This design begins as a 72-residue minibinder set against a restriction endonuclease from Actinomycetes, or possibly one domain of it.

The target: MAETTSPSRTVHDIVAHIREISTSNHQRGTLFENLMVAYLSTDPTYANRFDKVWRWADWPDAPDRRDDGIDLVARTVEGGYCAIQCKFYEPQHTLRREDIDSFFTASGRAPFTERMIISTTDKWGFNAEKALDQQVKVVCLGLADIADSPIE

The starting binder: MKVTVVNPLEEVVRGEPIMALRRGVLFRLDGVLYFYDKEAGELWELPPEAAREAERLAEEDEEAFLRFVEEQ

Predicted structure:
């Protein structure tokens, strides 16, 4: 089912645009994180769930200067925090355990009450799925999930 | 002060989003602070002298923040 609005942009179009304008894998990741900040504030499900979203570097209550694995933090309407990792990959890329290990370590502590992985691939390797099953509930969004959102 | 651009969301993506609120996204682009009001589809530019107060209000009280932005 196509959930895209017809004349402006689909998530696929925006992802393709990020690939066109970026000059490095690092920049592609940064642009995708920026898009996800906007997505989480725009999507009806998450705009009702989260009342604030930051990039890690901008989060005022960050416990450390840097965290290797958390890209975004969202405050829930109940006053908790959701740790979020964003993975910008080619659609055929298979997510591996090493892509997500540091996120599980970083997000498995206070103050995080929820965890989310957002990825531009829907493909998960066996070891990555196994690692996910060993964690306290993690919401996983793929490209199809975020494509259902109206982006303005 | 409202700013007319072709695609406000694209400005957010190429900028530096500081904080997303329920109403929209506070972000910086080329050293200038903006607020994208997603419900109105509008982009607001904030003057440099308002930046600290805008950032403080955005964290503390979104309704007060929105009123503050409209006054700038």
């Amino acid at each position: 089912m196509a959930e895209t609005t017809s004349p402006s942009r689909t998530v696929h179009d925006i992802v393709a645009h990020i690939r066109e304008i970026s000059t490095s894998n690092h920049q592609r990741g940064t642009l995708f994180e920026n898009l996800m900040v906007a997505y989480l504030s725009t999507d009806p499900t998450y705009a009702n769930r989260f009342d604030k979203v930051w990039r890690w570097a901008d989060w005022p209550d960050a416990p450390d200067r840097r965290d290797d694995g958390i890209d975004l933090v969202a405050r829930t309407v109940e006053g908790g925090y959701c740790a979020i990792q964003c993975k910008f990959y080619e659609p055929q890329h298979t997510l591996r355990r090493e892509d997500i290990d540091s996120f599980f370590t970083a997000s498995g502590r206070a103050p995080f009450t929820e965890r989310m992985i957002i990825s531009t691939t829907d493909k998960w390797g066996f070891n990555a799925e196994k690692a996910l099953d060993q964690q306290v509930k993690v919401v996983c969004l793929g490209l199809a999930d975020i494509a259902d959102s109206p982006i303005e | 002060m409202k700013v007319t651009v072709v695609n406000p969301l694209e400005e957010v993506v190429r900028g530096e989003p500081i904080m997303a609120l329920r109403r929209g996204v506070l972000f910086r682009l080329d050293g200038v602070l903006y607020f994208y009001d997603k419900e109105a589809g509008e982009l607001w530019e904030l003057p440099p002298e308002a930046a600290r107060e805008a950032e403080r209000l955005a964290e503390e009280d979104e309704e007060a923040f929105l009123r503050f932005v409209e006054e700038q």

The binder's first helix rests near target Leu31, Leu35 and Ile151. Its first strand runs alongside the target strand carrying Lys52 to Arg55, and its second helix reaches target Pro60. All structures here are computed, and every verdict on binding comes from a prediction, not a measurement. Each design mutates the binder of the parent, the best design so far.

What does p.Arg22Ser do? This loop arginine hydrogen-bonds to target Asn48 and lies against Asp51. The result is a large predicted loss, with no reliable placement of the binder. Serine probably lacks the reach, and perhaps the positive charge, that suits this spot.

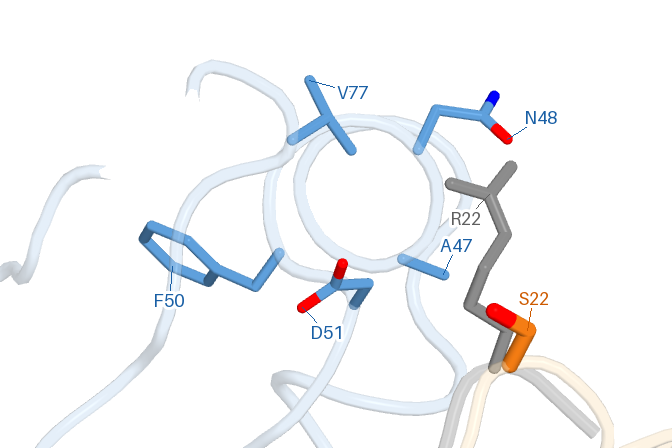
The p.Arg22Ser site near target Asn48 and Asp51, with the old side chain gray, the new one orange and target residues blue. Each close-up shows one of several predicted models, with close polar atoms joined by dashes; the text counts only contacts that most of the models share.

How does p.Pro17Glu fare? The proline, in the first strand, sits against target Asn34, Val37 and Arg55, and its backbone bonds to Arg55. The design ranks far lower. Glutamate only grazes target Asp58, suggesting that a flexible, charged chain cannot replace the compact ring.

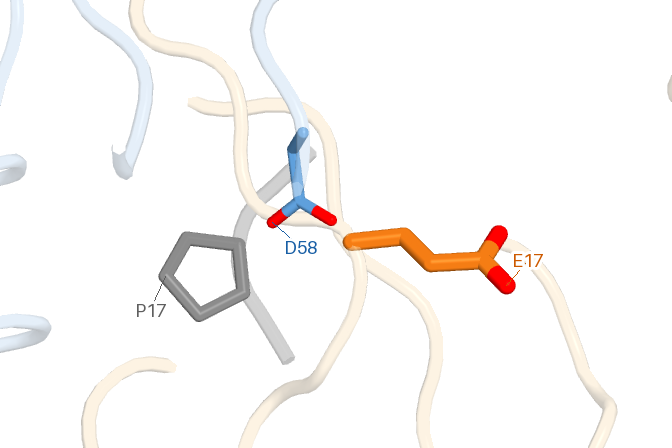
The p.Pro17Glu site and target Asp58, with the old binder laid onto the new pose.

What about p.Leu9Lys/p.Glu10Gln/p.Lys38His/p.Glu59Asp? Leu9 contacts target Ile151 and Glu152, Glu10 brushes His17, Lys38 rests on Ser41 and Thr42, and Glu59 meets Lys52 and Pro60. The calculation strongly disfavors the set and finds no convincing pose. A charge at the partly greasy site of binder position 9 is one suspect.

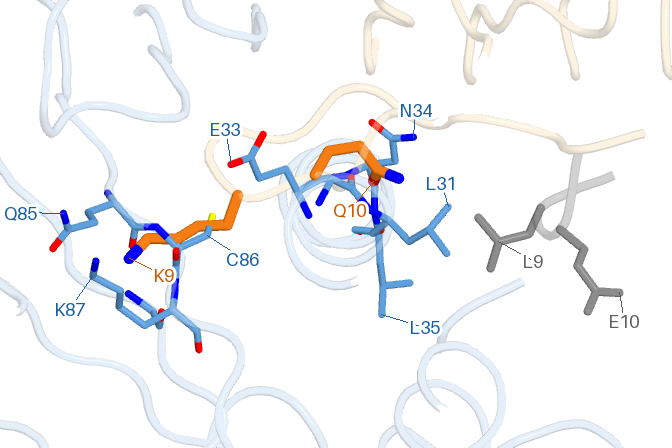
Mutations p.Leu9Lys and p.Glu10Gln on the parent's pose, near target Leu31, Asn34 and Leu35.

Where does p.Arg14Ile/p.Pro17Tyr/p.Arg22His/p.Ala58Gln land? Arg14 has no steady partner, Pro17 and Arg22 hold the contacts just described, and Ala58's backbone bonds to target Lys52. It ranks far below the parent, its position uncertain. Replacing either Pro17 or Arg22 has already proved costly alone, so both may contribute.

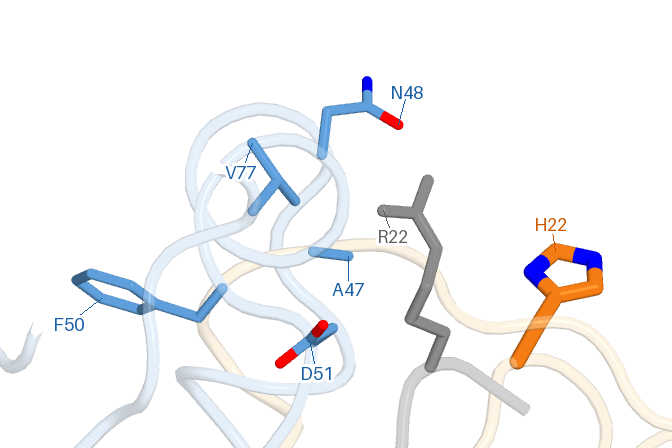
Mutation p.Arg22His on the parent's pose, near target Asn48 and Asp51.

Does p.Leu9Ile matter? The leucine, in the first helix, leans on target Ile151 and Glu152. This is a predicted gain, and the design becomes the parent. Isoleucine keeps Ile151 and trades Glu152 for Ala38. Branching closer to the backbone may fit this nonpolar patch better.

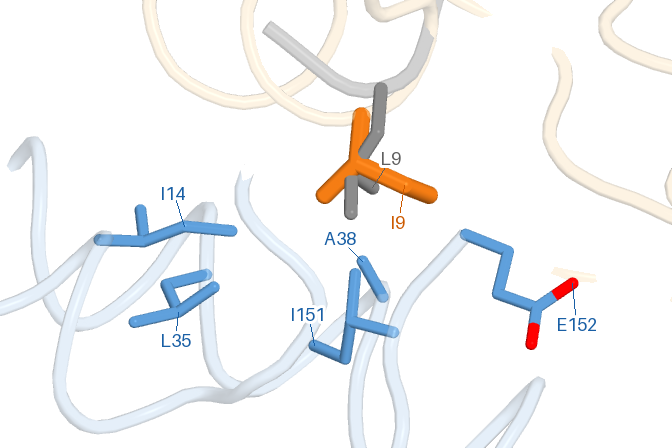
The p.Leu9Ile site among target Ile14, Leu35, Ala38, Ile151 and Glu152.

What comes of p.Val12Thr/p.Val13Ser/p.Glu16Asp/p.Leu21Ala? Val13 nestles against target Leu31 and Leu35, with a backbone bond to Asn34, and Leu21 lies on Lys52. Val12 skims target Asn34 and Ala38, and Glu16 skims Arg55. A large predicted loss follows, without a dependable pose. Stripping away nonpolar surface is a plausible cause, though no single mutation can be blamed.

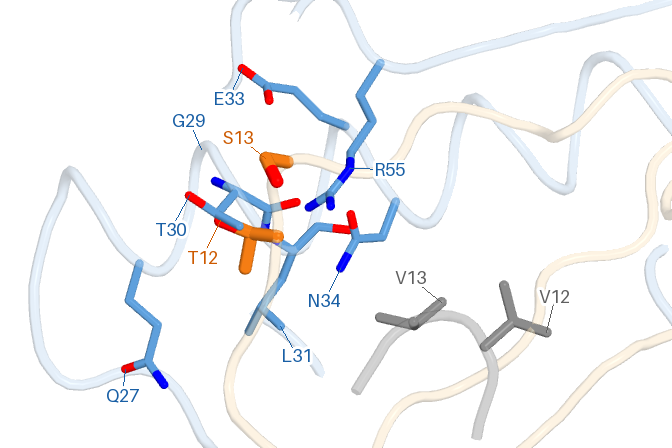
Mutations p.Val13Ser and p.Val12Thr on the parent's pose, near target Leu31 and Asn34.

And p.Val12Lys alone? This first-helix valine makes only glancing contact with target Asn34 and Ala38. The design ranks far lower and has no settled pose. Such light contacts hardly explain that, though there may be little room for a long, charged chain.

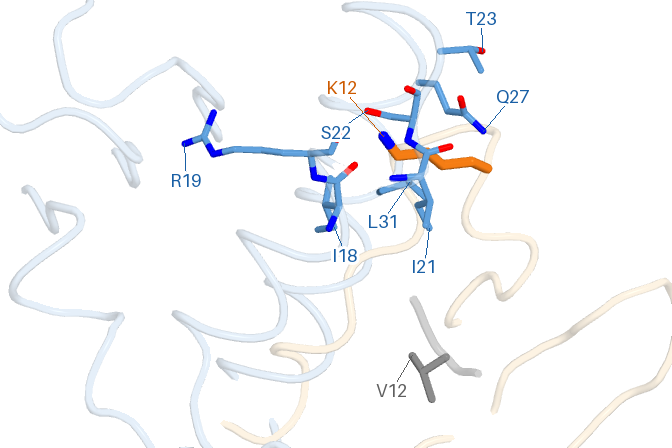
Mutation p.Val12Lys on the parent's pose, near target Ile21, Gln27 and Leu31.

How is p.Val13Tyr/p.Met19Trp/p.Gly24Asp/p.Tyr36Thr received? Val13 sits on target Leu31 and Leu35, and Met19 on Lys52 and Trp54. Gly24 has no regular partner, while Tyr36 hydrogen-bonds to the backbone of target Glu152. The set is heavily disfavored by the calculation, which cannot place it with confidence. The new rings may crowd the interface, and threonine is probably too short to replace tyrosine's bond.

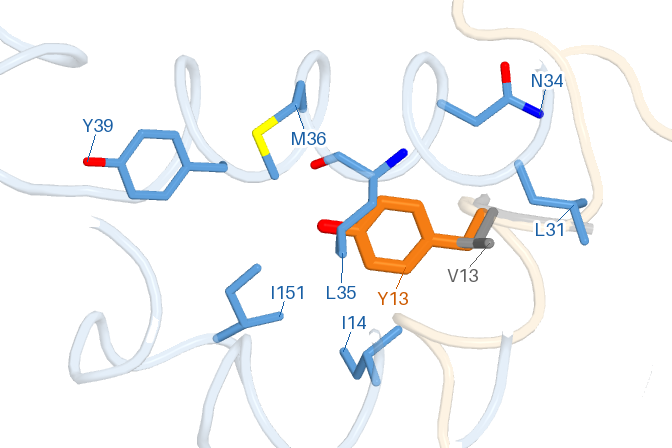
Mutation p.Val13Tyr on the parent's pose, near target Leu31, Leu35 and Tyr39.

What happens with p.Ile18Thr? The isoleucine, in the first strand, lightly touches target Val53, Trp54 and Asp58. The design ranks lower. Threonine settles against Asp58, but that contact apparently does not make up for the smaller nonpolar surface.

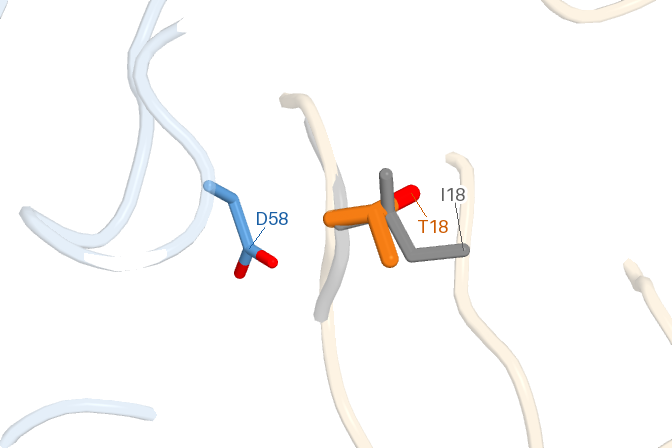
The p.Ile18Thr site beside target Asp58.

What of p.Val12Ile/p.Arg14Gln/p.Glu16Asn/p.Glu59Leu? Val12 grazes target Asn34 and Ala38, Arg14 now grazes Leu31, and Glu16 grazes Arg55. Glu59 lies on target Pro60 and bonds through its backbone to Lys52. The calculation favors this design, and all four mutations carry forward.

Binder Asn16 now hydrogen-bonds to target Arg55, while Ile12 and Gln14 remain light contacts. Leu59 gives up the Lys52 bond but stays on Pro60, a natural partner for a nonpolar chain. The new bond or the leucine could be responsible, but the credit belongs to the group.

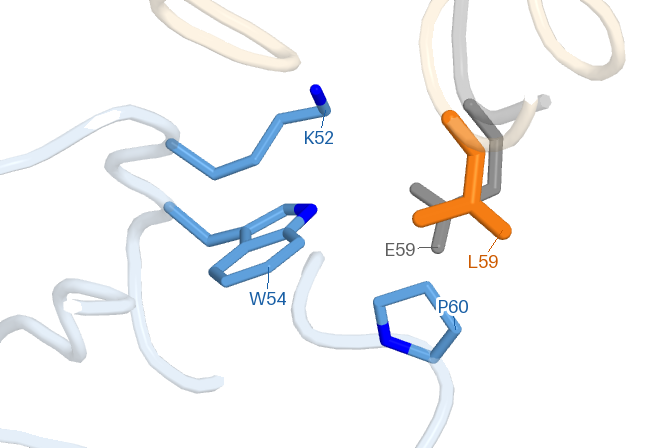
The p.Glu59Leu site with target Lys52, Trp54 and Pro60.

How does p.Val13Tyr/p.Ala20Lys/p.Arg22Lys/p.Leu59Glu compare? Val13 rests on target Leu31 and Leu35, Ala20 pairs backbone to backbone with Val53, Arg22 lies against Asp51, and Leu59 covers Pro60. The predicted loss is large, and no trustworthy pose emerges. Tyr13 again appears in a low-ranking set, which hints at crowding without isolating it.

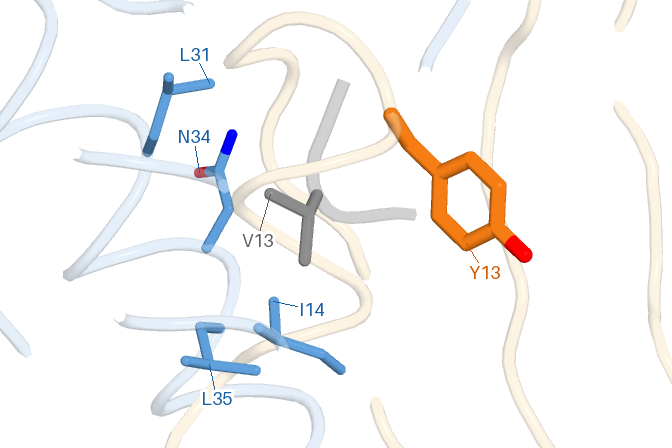
Mutation p.Val13Tyr on the parent's pose, near target Ile14, Leu31, Asn34 and Leu35.

What is the effect of p.Val32Arg? This valine, in the third strand, has no lasting contact with the target. The ranking is essentially unchanged, so the parent stays. Arginine finds no partner either, which likely explains the indifference.

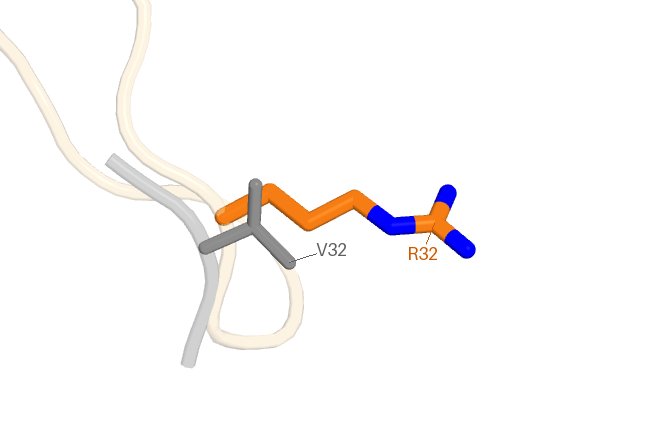
The p.Val32Arg site, with no target residue close enough to draw.

Where does p.Ile9Leu/p.Ile18Arg/p.Ala20Trp/p.Ala58Tyr fall? Ile9 contacts target Ile14, Ala38 and Ile151, and Ile18 brushes Val53, Trp54 and Asp58. Ala20 and Ala58 make backbone bonds to target Val53 and Lys52, respectively. The design ranks far lower, with its placement unresolved. Besides undoing the earlier gain at position 9, it puts large rings where backbones approach closely, possibly forcing the chains apart.

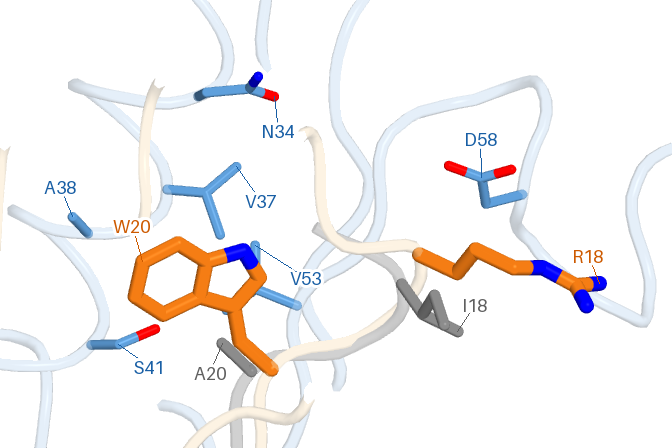
Mutations p.Ala20Trp and p.Ile18Arg near target Val37, Ser41, Val53 and Asp58.

What follows from p.Val6Ser/p.Ile9Phe/p.Val13Gln/p.Tyr36His? Val6 skims target Thr5, Ile9 and Val13 occupy their nonpolar patches, and Tyr36 bonds to the backbone of target Glu152. The calculation strongly disfavors the combination.

Binder Phe9 contacts target Ala38, Thr42 and Ile151, while Gln13 adds Ile18 and a bond to the backbone of Leu31. Ser6 and His36 have no steady partners, and binder Lys38 swaps its packing for a bond to target Ser41's backbone. The new contacts apparently do not offset the lost ones or a poorer fit.

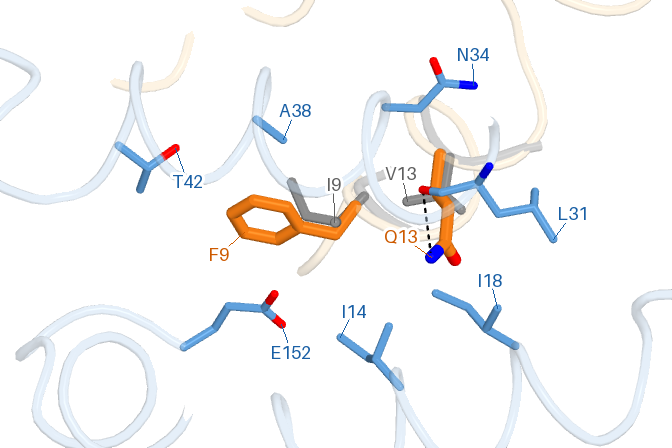
Mutations p.Ile9Phe and p.Val13Gln near target Ile14, Leu31, Ala38 and Thr42.

What does p.Gly15Leu bring? The glycine links the first helix and strand, and its backbone bonds to target Asn34. It brings a large predicted loss and no credible pose. Glycine can adopt backbone angles that strain other residues, and this turn may depend on them.

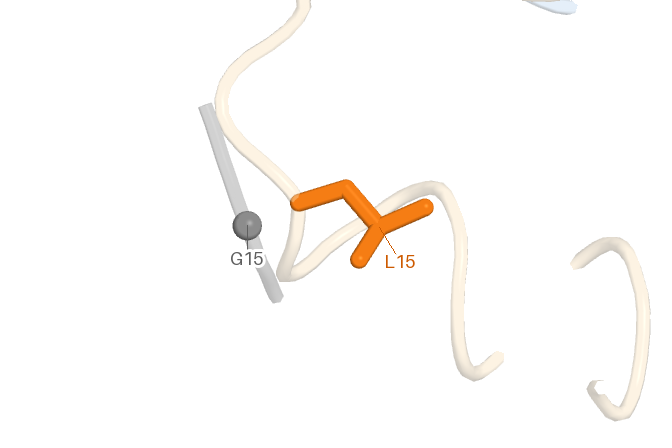
The p.Gly15Leu site, with no target residue near enough to show.

How about p.Gln14Met/p.Met19Asn/p.Arg22Tyr/p.Leu59Asp? Gln14 brushes target Ile21 and Leu31, Met19 lies on Lys52 and Trp54, Arg22 on Asp51, and Leu59 on Pro60. The design falls far below the parent and cannot be placed reliably. Losing the arginine and making two nonpolar contacts polar could each contribute.

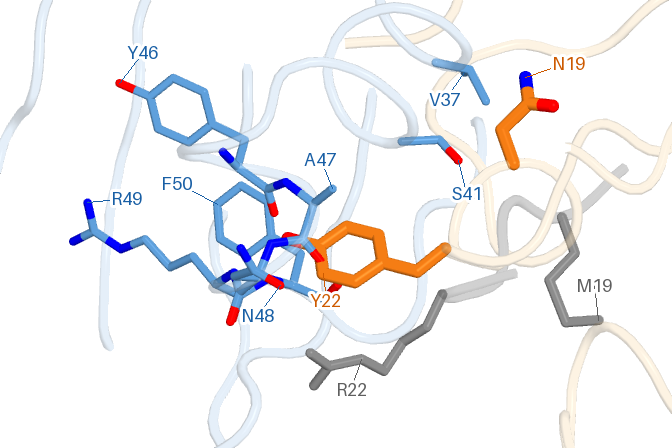
Mutations p.Arg22Tyr and p.Met19Asn on the parent's pose, near target Val37, Ser41 and Asn48.

What does the calculation make of p.Asn7Asp/p.Asn16Lys/p.Ala20Gly/p.Lys38Arg? Asn7 has no steady partner, Asn16 bonds to target Arg55, Ala20 pairs with Val53, and Lys38 rests on Ser41 and Thr42. The design ranks about level, and the parent is kept.

Binder Asp7 forms a salt bridge with target Arg9, but Lys16 loses the Arg55 bond. Gly20 keeps the backbone pairing, Arg38 keeps Thr42, and Ile9 slips off target Ile14 and Ala38 as Ile12 closes on Ala38. Gains and losses may simply cancel.

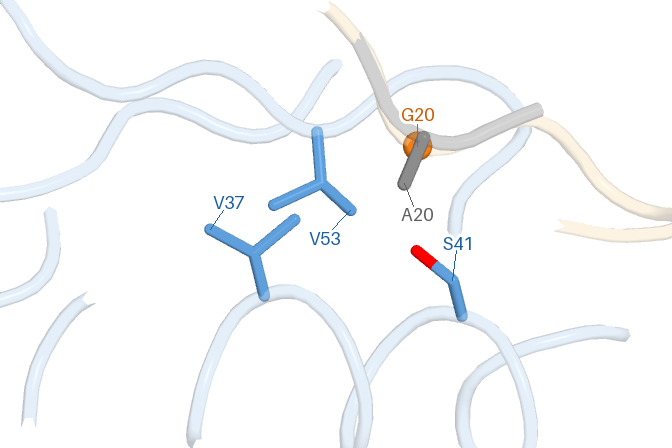
The p.Ala20Gly site with target Val37, Ser41 and Val53.

What does p.Leu59Ala change? The leucine, in the second helix, lies against target Pro60. This is a predicted loss. Alanine restores the backbone bond to target Lys52 but no longer covers Pro60, suggesting that the packing is worth more here.

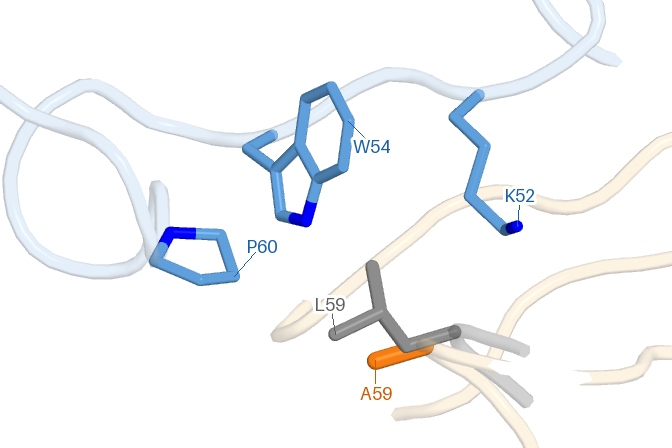
The p.Leu59Ala site with target Lys52, Trp54 and Pro60.

The best design overall carries p.Leu9Ile/p.Val12Ile/p.Arg14Gln/p.Glu16Asn/p.Glu59Leu. It ranks far higher than the start, and its interface is predicted with confidence.

Its sequence: MKVTVVNPIEEIVQGNPIMALRRGVLFRLDGVLYFYDKEAGELWELPPEAAREAERLALEDEEAFLRFVEEQ

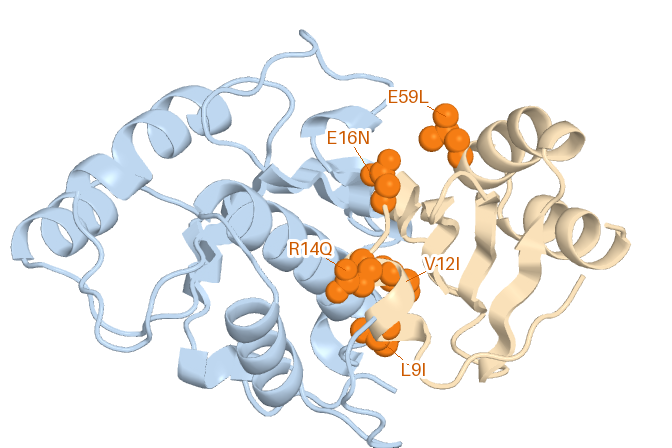
The final complex, with the target pale blue, the binder pale orange and side chains that differ from the start as orange spheres.

For this target, the predictions favor moderately sized nonpolar side chains at the main packing sites: binder Ile9 against target Ile14, Ala38 and Ile151, Val13 against Leu31 and Leu35, and Leu59 against Pro60. They also favor keeping binder Gly15 in the turn, Pro17 against target Asn34, Val37 and Arg55, a nonpolar Ile18, and the long Arg22 beside target Asp51.

Support is weaker for binder positions changed only in groups. There, the modelled interface uses a small residue at 20 to pair with target Val53, Met19 on Trp54, Asn16 bonded to Arg55, and Tyr36 reaching Glu152. The calculations argue against lysine at binder position 12, glutamate at 17, and trimming the side chains at 22 or 59. More tentatively, they discourage bulky rings at 13, 20 and 58.